Client: The target is a DUF1799 domain-containing protein from Pseudomonas.

Target sequence: MTLDDIEVEEVEVWPDAWLGFCLFESLGTQWRLGPGGPSGLDYTAIPVAADMLGIKRRKLADLFPDLRIMEHEALAVMAEAAE

Starting minibinder: NNESEEKLREAKRLAQRAFAIFLGIVAAAKRYTGLEGVEVEVELDVYIDDDGDVEADVTIELEGDDDDDYDKLARLFRRALIRMLDGVVERVNQ

Predicted complex (target, then binder):
Amino acid sequence: MTLDDIEVEEVEVWPDAWLGFCLFESLGTQWRLGPGGPSGLDYTAIPVAADMLGIKRRKLADLFPDLRIMEHEALAVMAEAAE
Amino acid sequence: NNESEEKLREAKRLAQRAFAIFLGIVAAAKRYTGLEGVEVEVELDVYIDDDGDVEADVTIELEGDDDDDYDKLARLFRRALIRMLDGVVERVNQ
């Protein structure tokens, strides 16, 4: 198996999974910045971004735990990559 | 058997969600480090082992400028995805 292969099965991508990613990606300019780099997302931007993507409040509540995970893990990667 | 197949179906569903989360992590990290041009290649395999339990295997490779060493970032990305998949595996095998 070569490293050029992507073996994630191409199945119907569930709309919920992509909405979470799209929402997080749209917040790429909304990181709070400290002296050491990104410190967390500006949560006041989340409802605005969701609204622009057509994500309703109930769905946003369902996606919010995913955003927390993405934020936490991205911060960890960015911090360790700068070391 | 049907229990193992049901576990596998649920694991693949949860792994798809974990993978979407992982893409977000990658996009943020590449943006912050200025490495938007670096390709991230992922191999993810979700299967039933000999004991009837769900397992997941991940390989990650980064390809970019030959002068740069991306091994550290590849390890960090792999660790992030594996951490999420360990949660999936534990959940479906209970």

Consultant: All structures and binding changes here are predicted rather than measured.

Client: Which way does affinity move with binder Ile25 to Lys?

Consultant: Sharply downward, by prediction. Ile25, in the first helix, rests against the target's Met70, Glu73 and Ala74, whereas the variant has no reliable pose. Burying a charge there is probably costly.

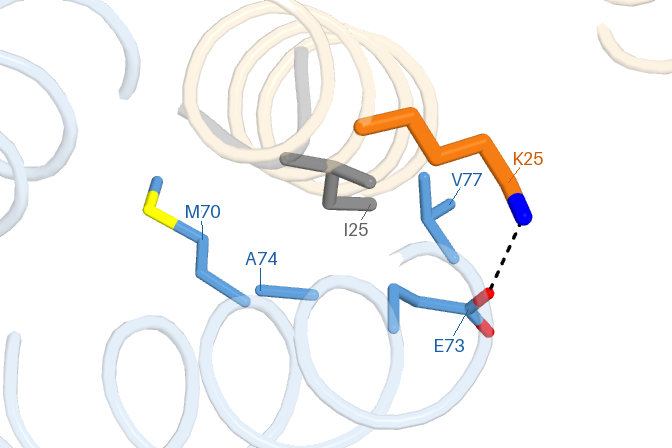
Ile25 to Lys by target Met70, Glu73 and Ala74, with the old side chain gray, the new orange and target residues blue. Each close-up shows one of several predicted models, with close polar atoms joined by dashes; only those that persist from model to model count as bonds in the text.

Client: I need something at least as good as the template, our best design so far. Does Ala28 to Leu with Tyr32 to His qualify?

Consultant: No, predicted binding falls far short. In the first helix, Ala28 meets target Phe24, and Tyr32 meets target Pro38 and Met78. With both replaced, no convincing complex forms, and either mutation could be responsible.

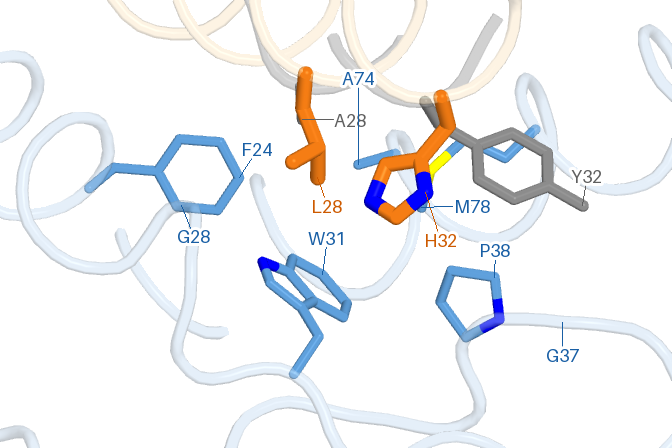
Ala28 to Leu and Tyr32 to His, with target Phe24, Pro38 and Met78.

Client: Should Ile25 to Ala be avoided?

Consultant: Yes, modelled binding drops. Alanine keeps target Glu73 and Ala74 but loses Met70. The binder shifts and, despite new contacts elsewhere, its Lys72 loses hydrogen bonds to the target backbone. Position 25 seems to need nonpolar bulk.

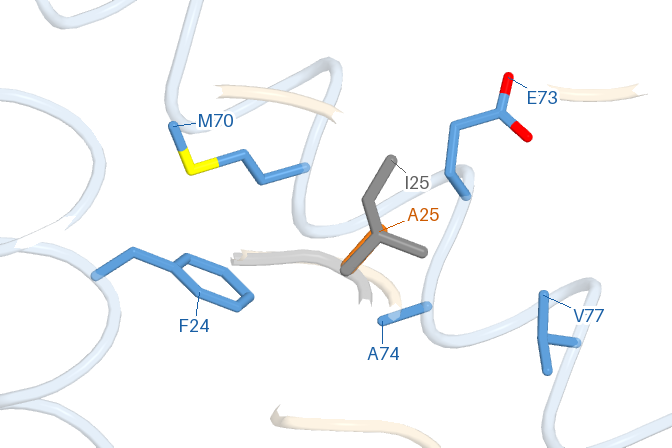
Ile25 to Ala, with target Met70, Glu73 and Ala74.

Client: Tell me if Phe77 to Trp compromises binding.

Consultant: Yes, severely, in the prediction. Phe77, on the binder's second helix, touches target Val77. The variant cannot be placed with confidence, perhaps because the larger ring fits poorly.

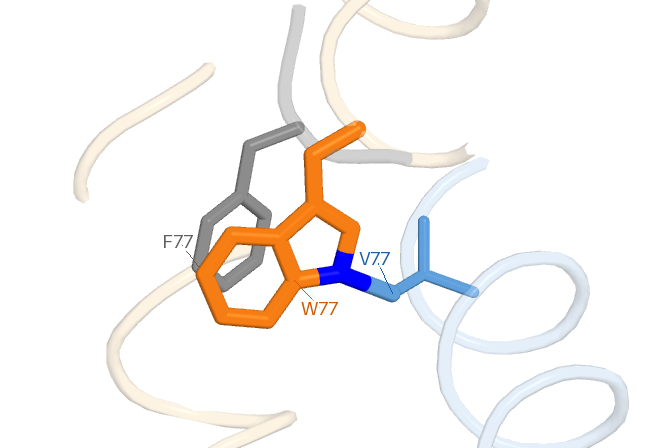
Phe77 to Trp, with target Val77.

Client: Give me a call on Ala28 to Leu alone: keep, cut, or indifferent?

Consultant: Cut; computed binding is far worse. Even with Tyr32 intact, the binder finds no dependable pose, suggesting that the space against target Phe24 fits a methyl group but not leucine.

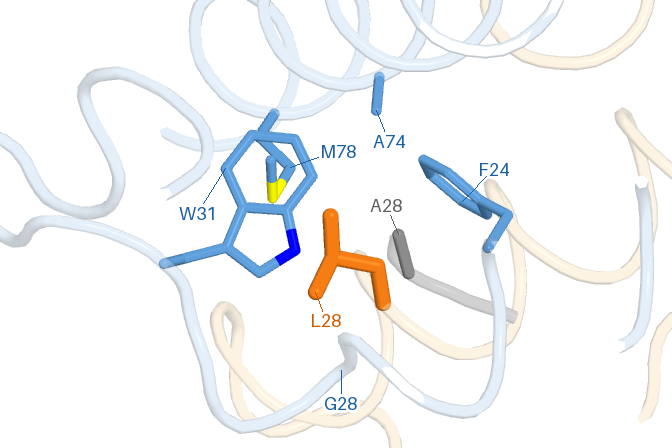
Ala28 to Leu, with target Phe24, Gly28 and Trp31.

Client: What would you anticipate from Ala29 to Thr?

Consultant: A predicted improvement, so this becomes the template. Ala29, in the first helix, only grazes target Val77 and Met78, while threonine settles against both, plausibly filling a gap. The pose shifts, at the expense of some packing by binder Arg13, Arg17 and Phe19.

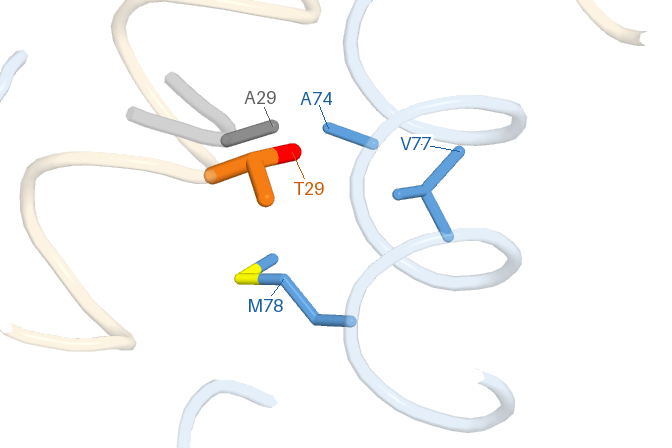
Ala29 to Thr, with target Ala74, Val77 and Met78.

Client: Where does affinity go with Phe19 to Asp plus Arg31 to His?

Consultant: Steeply down, as modelled. In the template's first helix, Phe19 lies against target Leu3 and Arg31 against target Gly28. Neither replacement holds a lasting contact, so both losses may contribute.

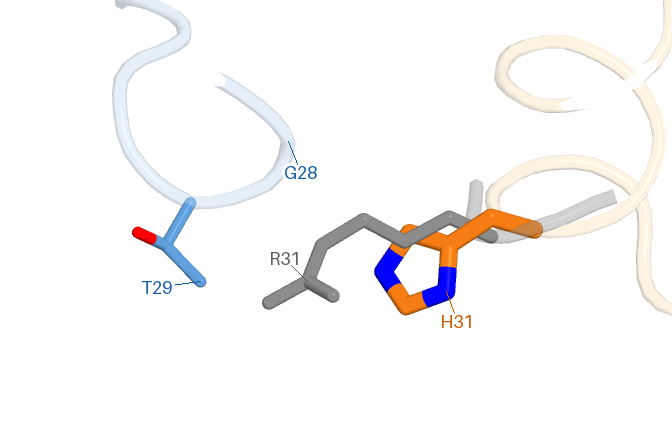
Arg31 to His, with target Gly28 and Thr29.

Client: Does Arg17 to Met with Ala20 to Phe at least match the template?

Consultant: No, it is predicted to be far weaker. In the first helix, Phe20 adds target Trp18 and Phe21 to alanine's contact with target Ala17. However, Met17 trades a salt bridge to target Asp66 for contact with that same Ala17, and binder Ile21 also loses Asp66. The lost charge pair may outweigh the added packing.

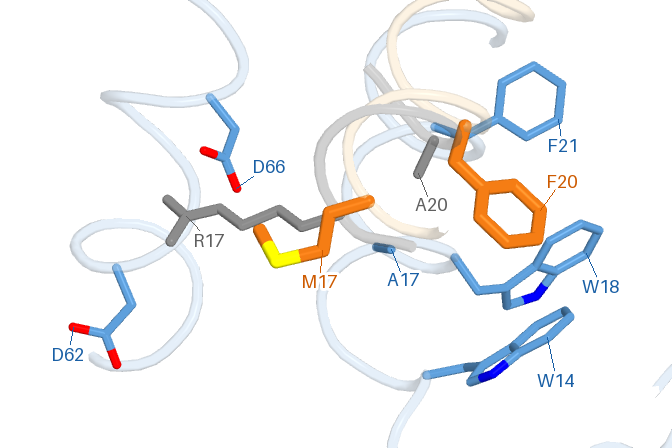
Arg17 to Met and Ala20 to Phe, with target Ala17, Trp18, Phe21 and Asp66.

Client: Should I avoid Phe19 to Leu with Lys30 to Ile?

Consultant: Yes, expected binding drops greatly. Leu19 gives up the ring's contact with target Leu3 and only skims target Val13. Position 30, also in the first helix, has no lasting partner either way. The binder shifts and picks up contacts through its Arg13, Gln16 and Leu23, but these apparently fail to compensate.

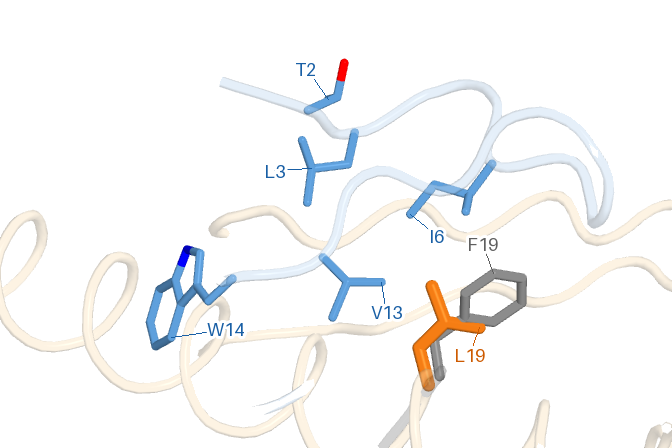
Phe19 to Leu, with target Leu3, Val13 and Trp14.

Client: Does Arg17 to Phe with Leu44 to Met compromise binding?

Consultant: Yes, modelled binding suffers badly. Phe17 touches target Ala17 but cannot form the Asp66 salt bridge. On the binder's first strand, Leu44 sits against target Ile6, whereas methionine merely brushes target Thr2. The bridge is again a suspect, though neither variant at position 17 isolates it.

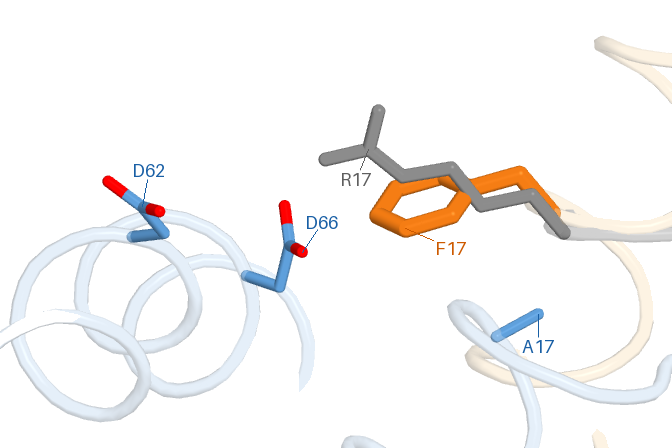
Arg17 to Phe, with target Ala17, Asp62 and Asp66.

Client: Does Phe19 to Tyr with Val26 to Ile get a keep, cut, or indifferent?

Consultant: Indifferent; predicted binding is about flat, and the template stays. Tyr19 leaves target Leu3 and just reaches target Met1, while position 26, in the same helix, holds no stable contact before or after. The Leu3 contact therefore looks dispensable.

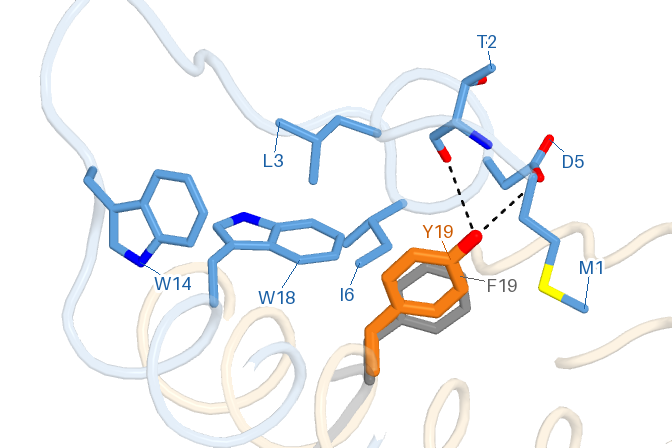
Phe19 to Tyr, with target Met1 and Leu3.

Client: What outcome would you expect from Leu76 to Trp?

Consultant: A large computed decline. Leu76, on the second helix, nestles among target Val77, Glu80 and Ala81. With tryptophan, no trustworthy pose emerges, probably because the helices sit too close for its double ring.

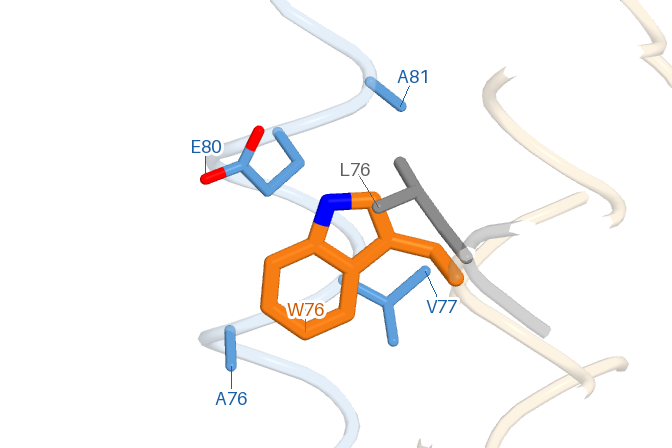
Leu76 to Trp, with target Val77, Glu80 and Ala81.

Client: In which direction does Ile21 to Lys move affinity?

Consultant: Far downward, by prediction. Ile21, in the first helix, presses against target Asp66, Ile69 and Met70, and the variant has no credible placement. Despite the nearby aspartate, this patch seems to want a hydrophobic side chain.

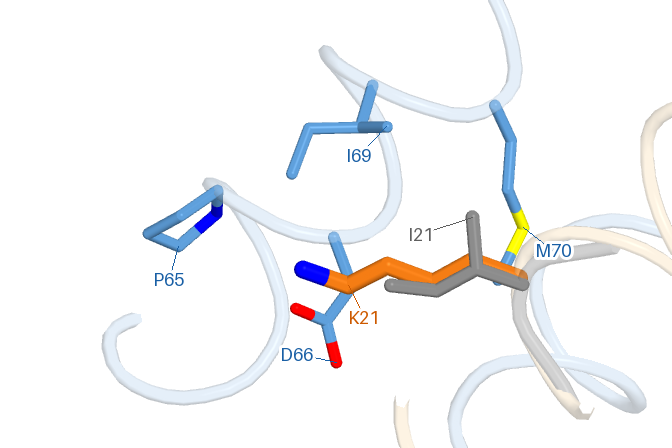
Ile21 to Lys, laid onto the template's pose, with target Asp66, Ile69 and Met70.

Client: Is Val26 to Phe at least as good as the template?

Consultant: No, modelled binding falls short. Neither side chain engages the target consistently, and the only contact change is that binder Arg17 regains packing against target Asp66. The contacts don't explain this decline.

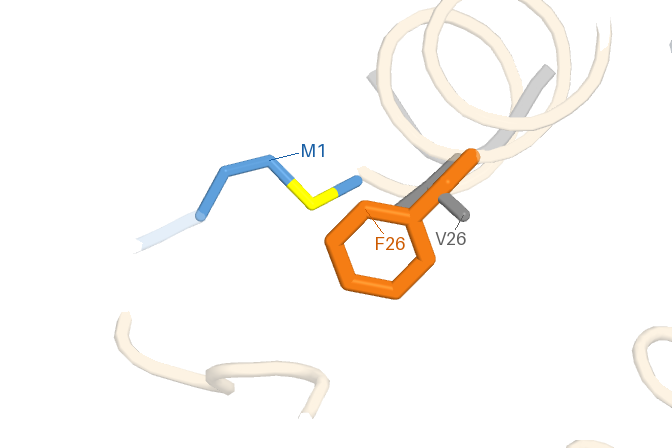
Val26 to Phe, with target Met1.

Client: Should Arg31 to His be avoided on its own?

Consultant: Yes, predicted binding drops. Arginine lies against target Gly28, which the shorter histidine hardly reaches. The pose shifts, and binder Tyr32 gains target Leu33. The decline is milder than when Phe19 to Asp comes with it, suggesting that the aspartate does harm too.

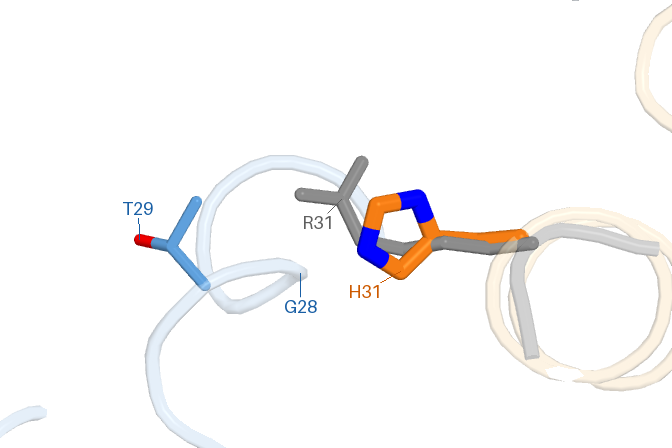
Arg31 to His, with target Gly28 and Thr29.

Client: Tell me if Phe19 to Lys with Ala20 to Ile compromises binding.

Consultant: It doesn't; computed binding strengthens, and both mutations enter the template. Lys19 exchanges target Leu3 for a salt bridge with target Glu10. Ile20 keeps target Ala17 and also reaches Glu10. Binder Arg13 and Leu14 gain contact with target Trp14, Arg13 through a backbone hydrogen bond as well, while binder Ile21 loses target Ile69. The charge pair and the extra packing may both help, but neither mutation can be credited alone.

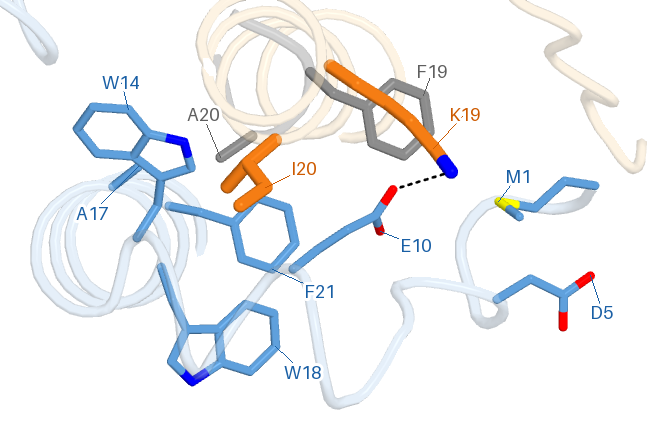
Phe19 to Lys and Ala20 to Ile, with target Glu10, Trp14 and Ala17.

Client: What is your call on Ile21 to Leu: keep, cut, or indifferent?

Consultant: Keep; predicted binding improves, and this is the new template. Both side chains touch target Ala17, Asp66 and Met70, so the partners alone don't explain the gain. Leucine may fit their shape better, and it generally suits a helix better than isoleucine does.

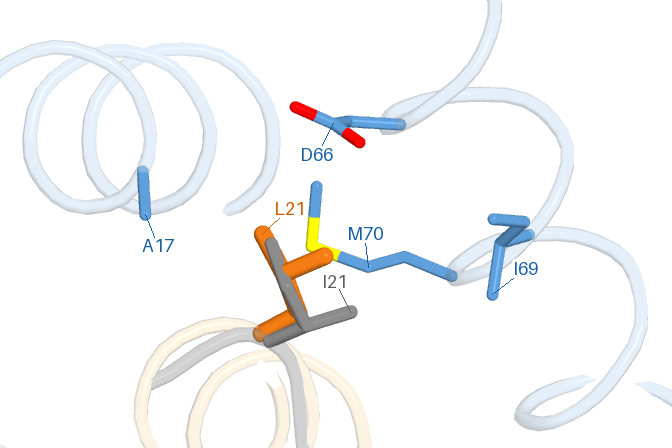
Ile21 to Leu, with target Ala17, Asp66 and Met70.

Client: What would you anticipate from Lys19 to Arg?

Consultant: Essentially no change in modelled binding, so the template keeps lysine. Arginine also forms the salt bridge with target Glu10, suggesting that either positive side chain serves.

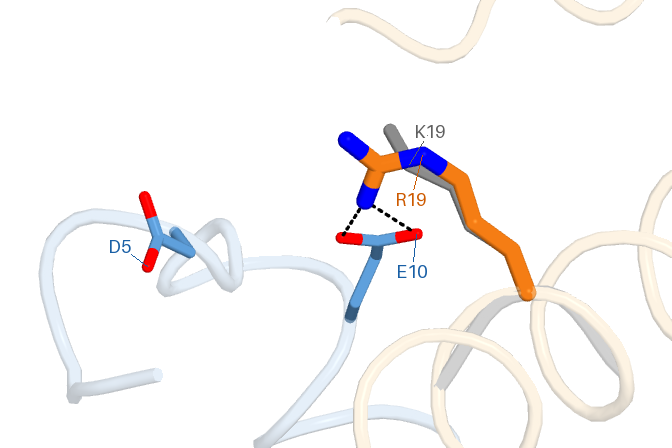
Lys19 to Arg, with target Asp5 and Glu10.

Client: Which way does affinity move with Lys30 to Tyr plus Phe77 to Trp?

Consultant: Downward, in the prediction. Tyr30 loses lysine's faint touch on target Met1, while Trp77 still meets target Val77. Despite some new contacts, binder Thr29 loses target Val77 and binder Arg31 loses target Gly28. The larger ring may disturb the fit, in keeping with its poor showing alone, though the tyrosine could contribute.

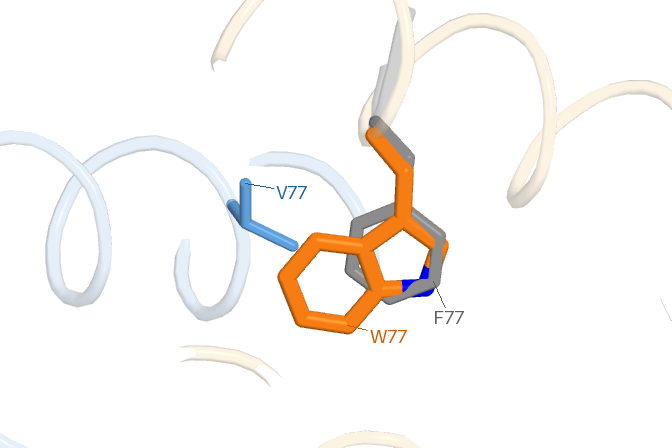
Phe77 to Trp, with target Val77.

Client: Which design is best overall?

Consultant: The one carrying Phe19 to Lys, Ala20 to Ile, Ile21 to Leu and Ala29 to Thr. It is predicted to bind far better than the starting design, with a confidently modelled interface.

Final minibinder: NNESEEKLREAKRLAQRAKILFLGIVAATKRYTGLEGVEVEVELDVYIDDDGDVEADVTIELEGDDDDDYDKLARLFRRALIRMLDGVVERVNQ

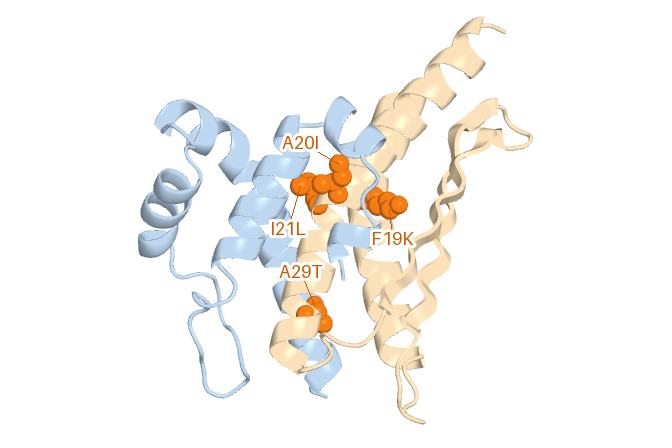
The whole final complex, with the target pale blue, the binder pale orange and the mutated side chains as orange spheres.

Client: What does this target want from a binder?

Consultant: The predictions favor a closely fitted, largely nonpolar face on the binder's first helix. That means leucine at 21 and isoleucine at 25 against target Met70, a small alanine at 28 against target Phe24, and threonine at 29 against target Val77 and Met78. On the second helix, Leu76 covers target Glu80 and Ala81, and Phe77 meets target Val77.

Around that core, they favor positive side chains facing the target's acids: Arg17 toward Asp66, and lysine or arginine at 19 toward Glu10, accompanied by Ile20. Binder Arg79 and Arg83 also pair with target Glu80 and Glu73, though no variant tests them. At 31, arginine is preferred to histidine beside target Gly28.

They disfavor lysine at 21 or 25, alanine at 25, phenylalanine at 26, and extra bulk at 28, 76 or 77. Hydrophobic replacements for Arg17 look risky too, although that evidence comes only from paired mutations.